# Shaping a minibinder against a bacterial VOC domain protein

The target was a bacterial VOC domain-containing protein: MAEQDMAREHALAEGTAFTWHELYVPDAEAGIRFYTEVLGWESQTMAMEGGNYPMLVANGRPIAGVQATRGNPEMAGVPPHWATYIAVDDVDTRVAKVSQHGGSVVVPALNIPEVGRMALIADPQGAHIWLFTPESM

The starting design was a minibinder of 79 residues: ETELDRFLRYSGSPELRVLFRLRRGGSSPSVEVTLRKDPEGVWIRVEADRGDPEGYFLAVRRFIRLLTAWAWRRAARRR

Folding the sequences together gives this model.
Amino acid sequence: MAEQDMAREHALAEGTAFTWHELYVPDAEAGIRFYTEVLGWESQTMAMEGGNYPMLVANGRPIAGVQATRGNPEMAGVPPHWATYIAVDDVDTRVAKVSQHGGSVVVPALNIPEVGRMALIADPQGAHIWLFTPESM
Amino acid sequence: ETELDRFLRYSGSPELRVLFRLRRGGSSPSVEVTLRKDPEGVWIRVEADRGDPEGYFLAVRRFIRLLTAWAWRRAARRR
Repeated sequence: MAEQDMAREHALAEGTAFTWHELYVPDAEAGIRFYTEVLGWESQTMAMEGGNYPMLVANGRPIAGVQATRGNPEMAGVPPHWATYIAVDDVDTRVAKVSQHGGSVVVPALNIPEVGRMALIADPQGAHIWLFTPESM
Repeated sequence: ETELDRFLRYSGSPELRVLFRLRRGGSSPSVEVTLRKDPEGVWIRVEADRGDPEGYFLAVRRFIRLLTAWAWRRAARRR
């Protein structure tokens, strides 16, 4: 089994498939302040010349990125929400089962080089979740 | 409807190219995202200036924002 396959299987075997999250709010700083004050989390920002990617840190580990909706025109009309990514063994295999079980594929499977393969699905009641397989090394 | 909406919903060109302008050190380099369709699905490729991992990262985050917004608009219409 390849090393990257082992890493995927190890993450799943640890009992947490929830590998990443993103908080979408109009004001990233206000959102960060709320969660750091309410939950005792910390924050860490990946600062870049072209922009920042703020992250929420729980127990010393980054667990979520923060995406501001204000100031990004493509986000017009998007309400504040949390998005979650579930690591799976094979996005295509899981996506193929979705409609058979009453769900829908909202965003079809996409390869993002150096990141992995991901799809957005909805369960039969409309809850959305990203499925994600990290890119093998 | 955006070009992305049309690409995801309708048959048409097997490829969609999208340019993002990024502000970096007072310049505005472009990052290109290419979407392709085939019978098995949609594929993406993000291309940044050579040796620009920060530009690549920012383009990926922006593309994810576009997909997120698209999903919300679609969900709003299904009520």

The structures and outcomes here were all computed; none came from an assay.

The site included the target's aromatic Y24, Y53 and W130, acidic loops carrying E49 and E74, and a largely hydrophobic stretch from V106 to P113. The binder laid its second helix across this surface, with its third strand beside the target's P108 and L110. Each mutant was made from, and compared with, the best design so far, which we will call the template.

## The central helix and its neighboring strand

We began with R61L, R62Q and I64M, which together were predicted to enhance affinity over the starting design. L61 gave up arginine's salt bridge to the target's E22 but stayed against Y53, and Q62 gave up a salt bridge to the target's E74. Where I64 had reached only the target's M118, methionine also reached Y85 and W130. Its longer, flexible chain plausibly filled that hydrophobic patch better, although the credit belonged to all three mutations jointly. This mutant became the template.

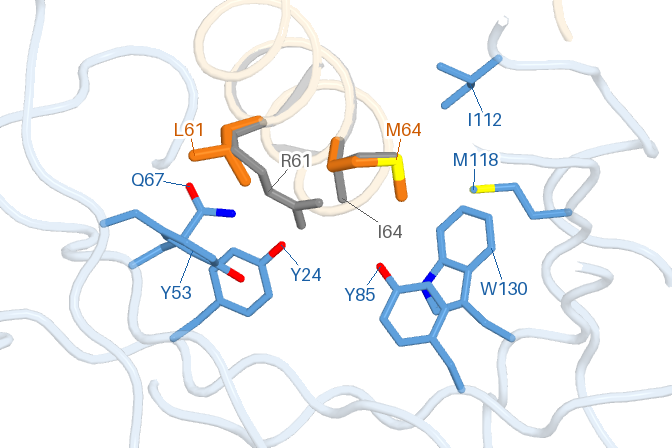
I64M and R61L near the target's Y53, Y85, M118 and W130, with old side chains in gray, new ones in orange and target residues in blue. Each close-up shows one of several predicted models, with close polar atoms joined by dashes; the discussion ignores those that don't recur across predictions.

When I44V, Q62R and W70F were introduced, the modelled complex was about as tight as before. Unlike I44, V44 rested against the target's L110 and made a backbone hydrogen bond with N111. Position 62 still only grazed the target's E74, and either ring at 70 covered the target's V107. The new strand contacts brought no net benefit, and the template stayed.

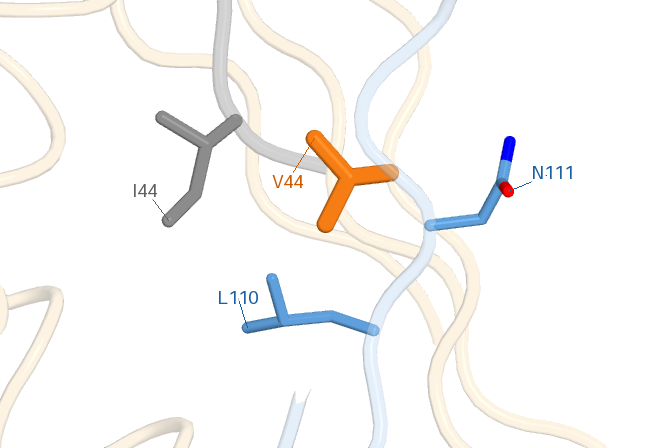
I44V beside the target's L110 and N111, with the old binder overlaid on the new pose.

Next came W43D and T68V, and their predicted consequence for complex formation was a gain. W43 had lacked a steady partner, whereas aspartate made a hydrogen bond to the target's N111 and a salt bridge with R117. V68 lost threonine's hydrogen bond to the target's Y24 but remained against the ring. The new polar pairing, the less polar helix face, or both may have helped. Both mutations were carried forward.

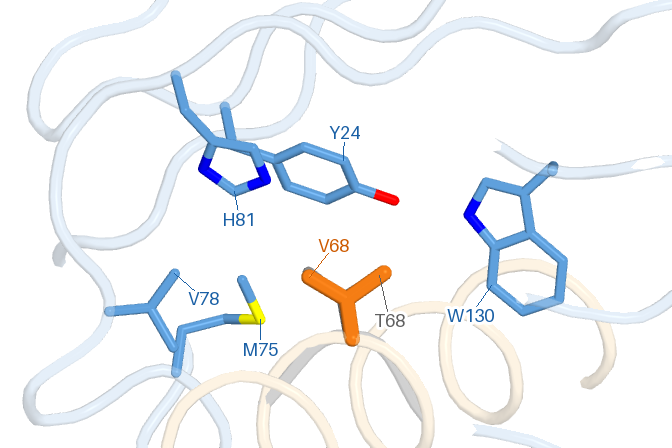
T68V among the target's Y24, M75, V78, H81 and W130.

## Along the helix and the flanking loops

Relative to the template, I44V, L58K and R74F weakened the predicted association. Here valine kept the target's L110 but lost the backbone bonds that I44 had by now formed with A109 and N111. L58 had nestled against the target's M48, G50 and G51, a turn that lysine merely skimmed. F74 could not replace arginine's hydrogen bond to the target's V106 backbone. All three positions lost something, and the mutant was dropped.

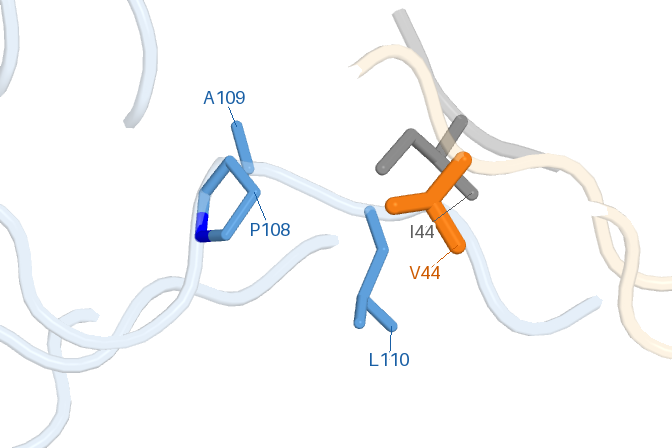
I44V near the target's P108, A109 and L110.

For E40V, L58Q and M64I, the computed verdict on binding was a loss. Position 40 had no lasting target contact either way. Q58 kept the target's G50 and G51 but let go of M48, while I64 hardly reached the patch that methionine had filled. Thinner hydrophobic packing was a likely cause, and the template stood.

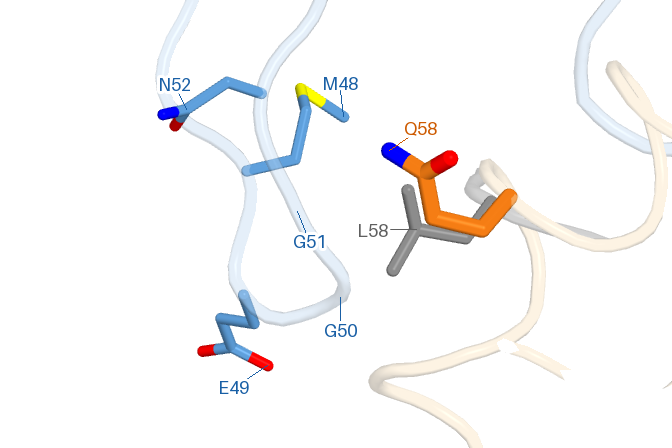
L58Q beside the target's M48, E49, G50, G51 and N52.

R23K, F63E and A69D were a large predicted loss for binding. In the template, R23 had shared a backbone bond with the target's G50, F63 had brushed the target's L110 and I112, and A69 had sat against the target's M75. The mutant could not be placed reliably, so its contacts were unknown. Putting two carboxylates beside hydrophobic residues may have been costly. None of the mutations was kept.

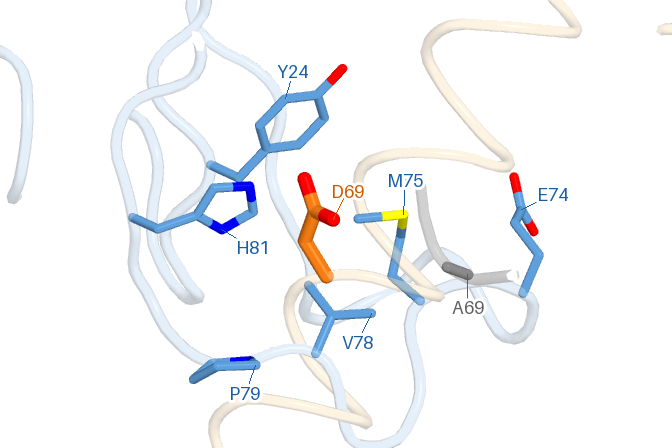
A69D near the target's E74, M75 and V78, with the mutant overlaid on the earlier design's pose.

E54S, L61M and L67F, compared with the template, were predicted to reduce affinity. Each position kept its partners and added one on the target: the E49 backbone for S54, E22 for M61, and L110 for F67. Elsewhere, the binder's R24 and G25 lost hydrogen bonds to the target's E49, but the contacts gave no clear explanation. The mutant was set aside.

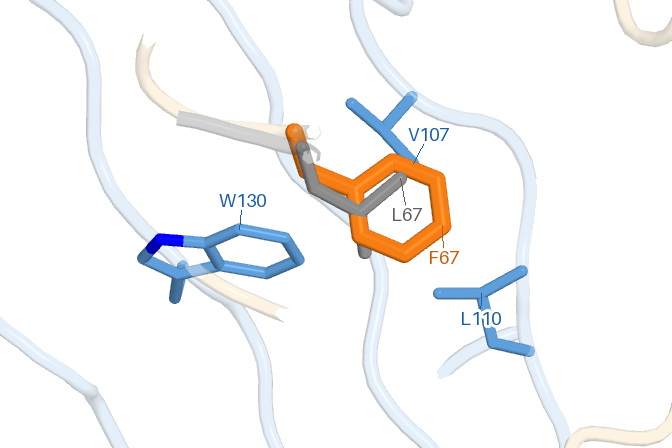
L67F beside the target's V107, L110 and W130.

When E54R, L61R and V68T were introduced, the modelled complex was far weaker. Position 54 left the target's M48 for E49. R61 added hydrogen bonds to the target's Q67 and N52 backbone, and T68 regained its bond to the target's Y24. Polar groups must shed water to enter an interface, and these bonds perhaps failed to repay that cost. The template was retained.

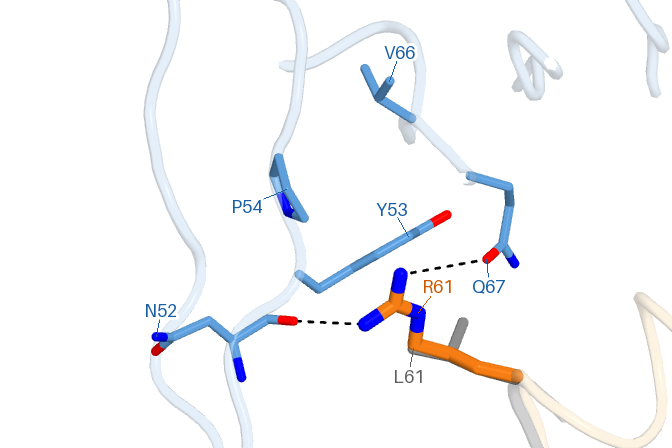
L61R near the target's N52, Y53 and Q67.

## The strand edge and the helix beside it

We then came to L16V, I44V and F63L, whose computed effect on complex formation was a gain. Position 16 made no steady contact before or after, and L63, like phenylalanine, only grazed the target's I112. V44 lay along the target's L110, N111 and I112 and kept the backbone bond to N111, while the binder's V42 and Y10 took over contact with the target's P108. The strand may have seated better, even though D43 lost its salt bridge. Since I44V had also appeared in a neutral mutant and a weaker one, it could not claim the gain alone. All three mutations entered the template.

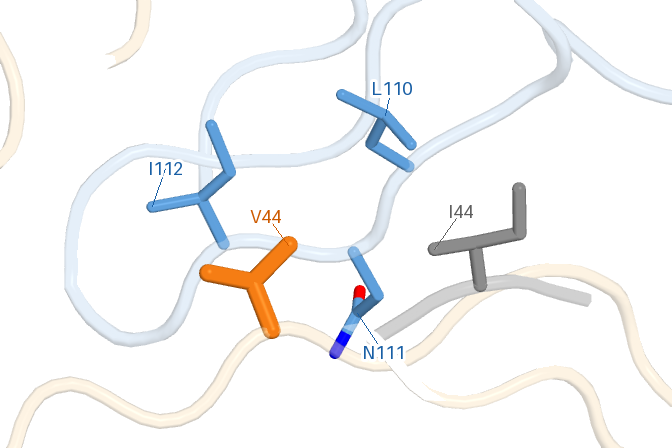
I44V along the target's L110, N111 and I112, with the old binder overlaid on the new pose.

Against this template, Y10T, V44Y and E54L greatly weakened the predicted association. T10 lost the target's P108. The bulky Y44 reached that proline but left I112, and the binder's V42 lost its backbone bond to the target's A109, suggesting a disturbed strand pairing. L54 stayed by the target's M48 without glutamate's hydrogen bond to the E49 backbone. The mutant was discarded.

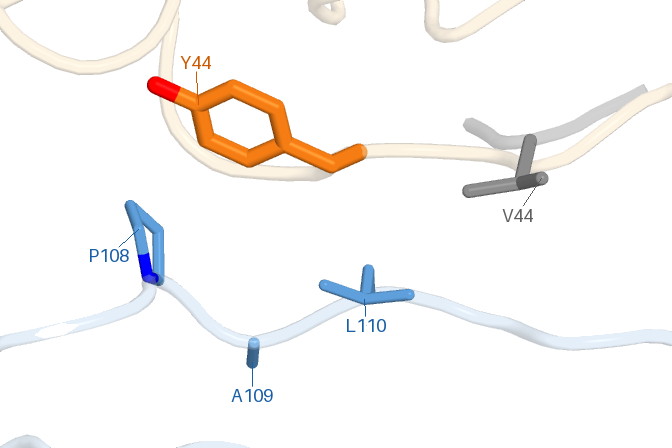
V44Y near the target's P108, A109 and L110, with the old binder overlaid on the new pose.

The binding prediction for G41N, V42I and L61A was a large loss. N41 lost glycine's faint contacts. V42 had touched the target's P108 and L110 and made backbone bonds with A109 and N111, but isoleucine retained only P108. Alanine at 61 no longer reached the target's Y53. Strand and helix both appeared to lose their grip, and nothing was carried forward.

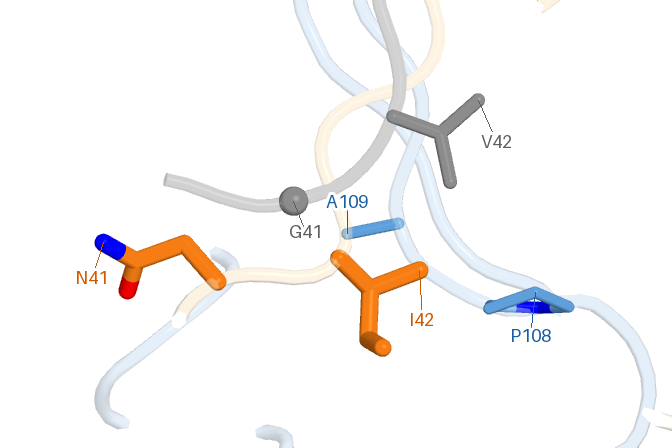
V42I and G41N near the target's P108 and A109, with the old binder overlaid on the new pose.

E54K, V68I and R73K were a loss for predicted binding. K54 lay against the target's E49 but gave up M48 and the hydrogen bond to the loop's backbone. I68 kept the target's Y24 and traded M75 for W130, while K73 lost a marginal contact with the target's E74. A poorer fit at 54 or 68 was one possible reason. The template held.

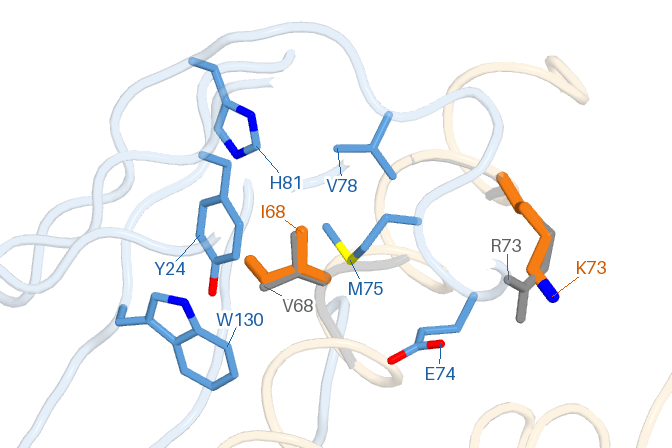
V68I and R73K near the target's Y24, E74, M75 and W130.

E54F and V60N were predicted to reduce affinity sharply. E54 had held the target's M48 and E49 backbone, and V60 had covered the target's I112. No dependable arrangement emerged for the mutant, so we could only infer a cause: phenylalanine lacked glutamate's hydrogen-bonding group, and asparagine was a polar partner for isoleucine. Neither was kept.

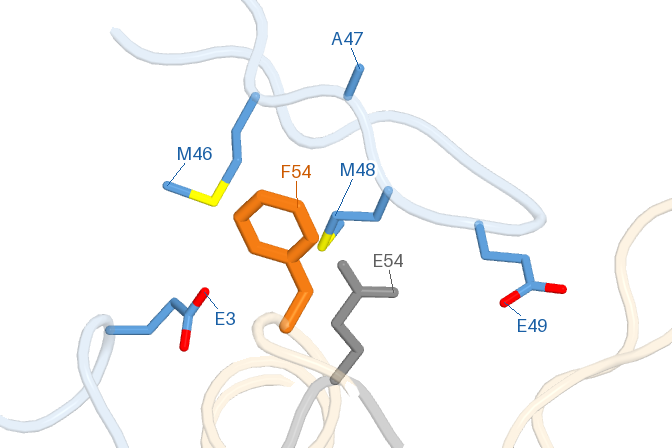
E54F near the target's M46, A47, M48 and E49.

With G41Q, V44I and Y56I, the modelled complex was weaker. Neither Q41 nor I44 held a steady contact, and I56 lost tyrosine's hydrogen bond to the target's P113 backbone. The whole binder shifted, with its Y10 and V42 leaving the target's P108, which made individual effects hard to separate. The template was unchanged.

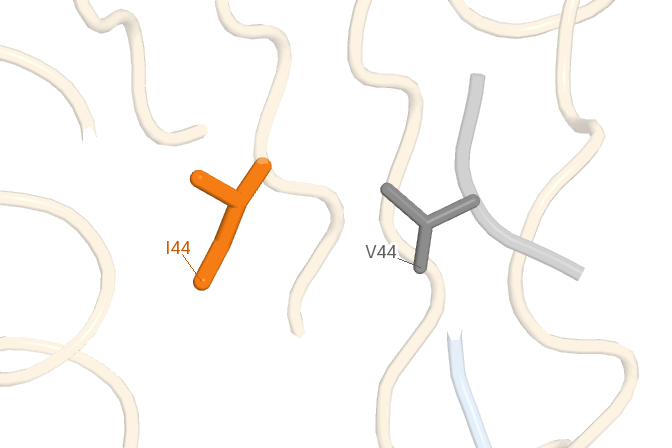
V44I with the old binder overlaid on the new pose and no target residue near enough to draw.

## The rim of the interface

For S11E, E40V and W70F, the expected consequence for complex formation was a gain. Position 11 remained without a steady partner, and V40 lost a backbone bond to the target's R117, only skimming it and D92. F70 exchanged tryptophan's hydrogen bond to the target's V106 backbone for contact with V107. Meanwhile, the binder's R74 took up that backbone, and its R65 formed a salt bridge with the target's E74. These indirect adjustments may have mattered, since E40V and W70F had each appeared earlier without a gain. This mutant became the template.

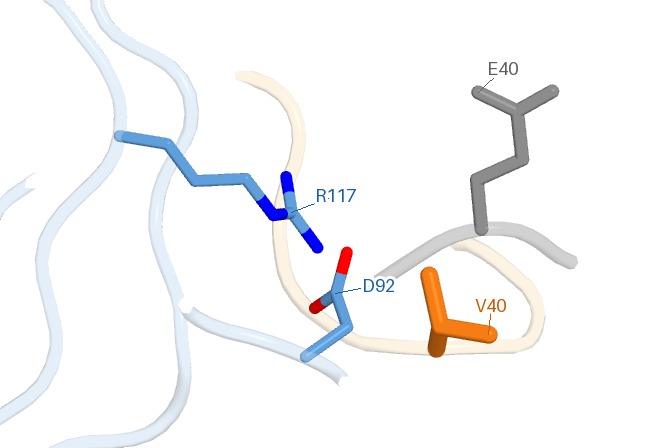
E40V beside the target's D92 and R117.

Relative to that template, G25R, S30D and Q62R did not appreciably alter the predicted association. Two faint contacts became firmer: R25 made a backbone hydrogen bond to the target's E49, and R62 a salt bridge with the target's E74. Position 30 stayed out of contact, and the binder's R24 lost its own bond to the target's E49. The exchanges may have cancelled out, and the mutations were not adopted.

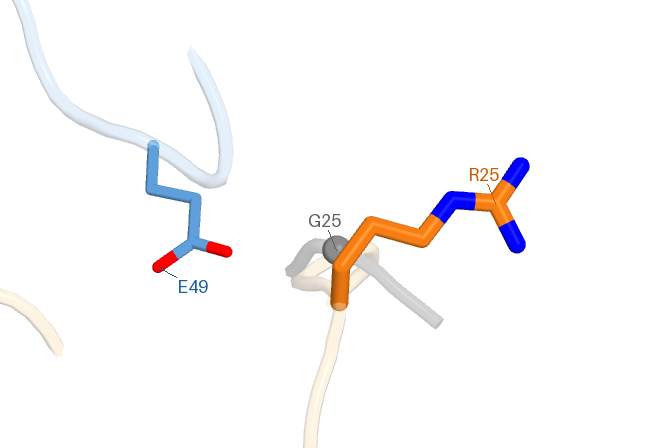
G25R beside the target's E49.

## The helix face over the aromatic residues

The computed verdict on L61E, Q62E and R78Q was a loss of binding. E61 scarcely met the target's Y53, where leucine had fitted closely, and E62 brought a negative charge near the target's E74. Q78 lost a slight contact with the target's S104. Lost packing and charge repulsion were both plausible causes, and the template stayed.

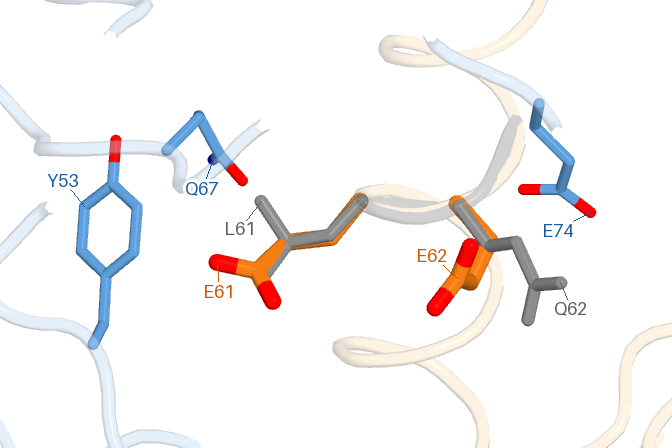
L61E and Q62E near the target's Y53, Q67 and E74.

Y10W, L61H and V68K were a large loss for predicted binding. W10 and H61 kept their respective target partners, P108 and Y53. K68 still met the target's Y24 but lost M75. Such modest changes hardly explained the size of the drop, though placing lysine's charge in largely hydrophobic surroundings might have. The mutant was dropped.

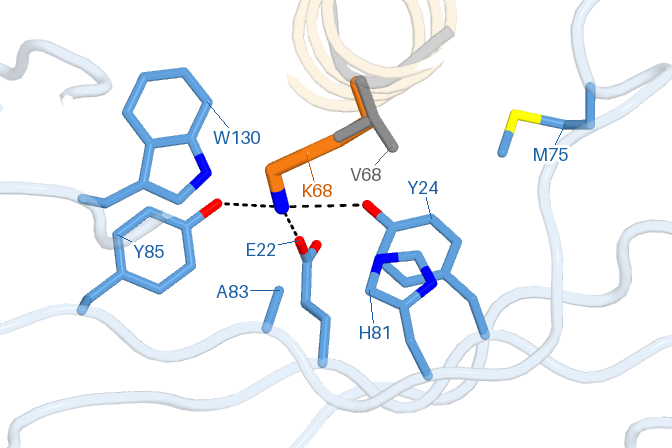
V68K among the target's Y24, M75, H81, Y85 and W130.

E11D, L61R and M64I, compared with the template, were predicted to reduce affinity. Position 11 again had no steady contact, and R61 remained against the target's Y53. At 64, close packing with the target's Y85, M118 and W130 gave way to glancing contacts, consistent with a need for methionine's reach. These mutations were not kept.

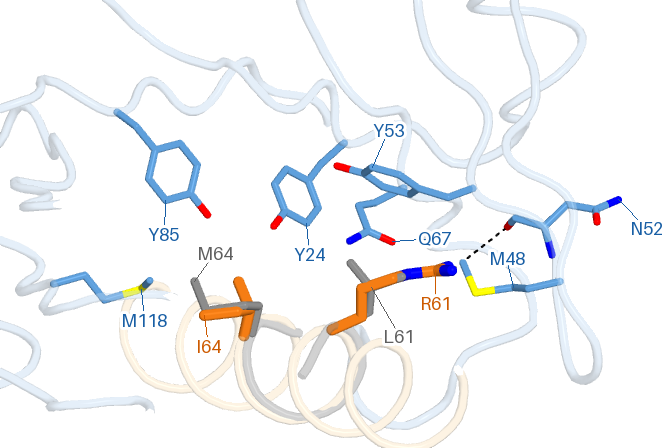
M64I and L61R near the target's Y24, Y53, Y85 and M118.

## What this target wanted from a binder

The best design overall was the template that carried S11E, L16V, E40V, W43D, I44V, R61L, R62Q, F63L, I64M, T68V and W70F. It was predicted to bind far better than the starting design, and its interface was modelled with confidence.

Its sequence was: ETELDRFLRYEGSPEVRVLFRLRRGGSSPSVEVTLRKDPVGVDVRVEADRGDPEGYFLAVLQLMRLLVAFAWRRAARRR

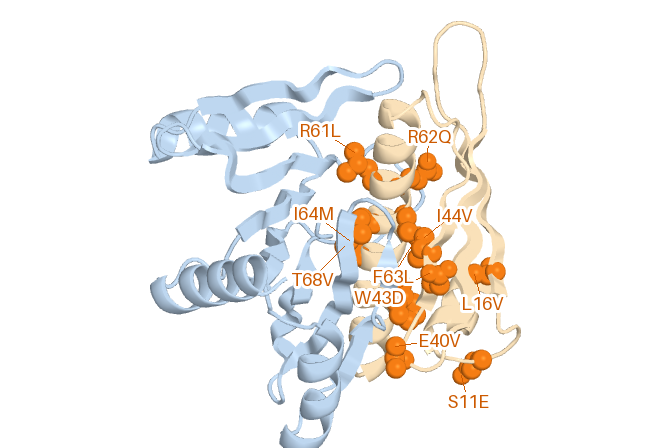
The whole final complex, with the target in pale blue, the binder in pale orange and side chains that differ from the start as orange spheres.

Because mutations always came in groups, the preferences at single positions remained inferences. Above all, the predictions favored a hydrophobic helix face with well-matched side chains: leucine at 61 against the target's Y53, methionine at 64 reaching its Y85, M118 and W130, and valine at 68 against its Y24 and M75. The binder's F57, L58, V60, L67, F70 and W72 extended that face, although F57 and W72 were never varied.

They also favored compact valines at binder positions 42 and 44, on a strand whose backbone paired with the target's A109 and N111. Polar contacts surrounded this core, with the binder's R24 and E54 bonding to the target's E49 backbone, Y56 to its P113 backbone, R74 to its V106 backbone, and R65 to its Q67 and E74.

The predictions disfavored mutants that put charged or polar residues on the hydrophobic face, enlarged the strand valines, or brought an acid near the target's E74. Every mutant that replaced the binder's E54, L58, L61, M64 or V68 also fared worse. Extra hydrogen bonds and salt bridges were no guarantee of higher predicted affinity, and the favored designs kept their hydrophobic packing and strand pairing together.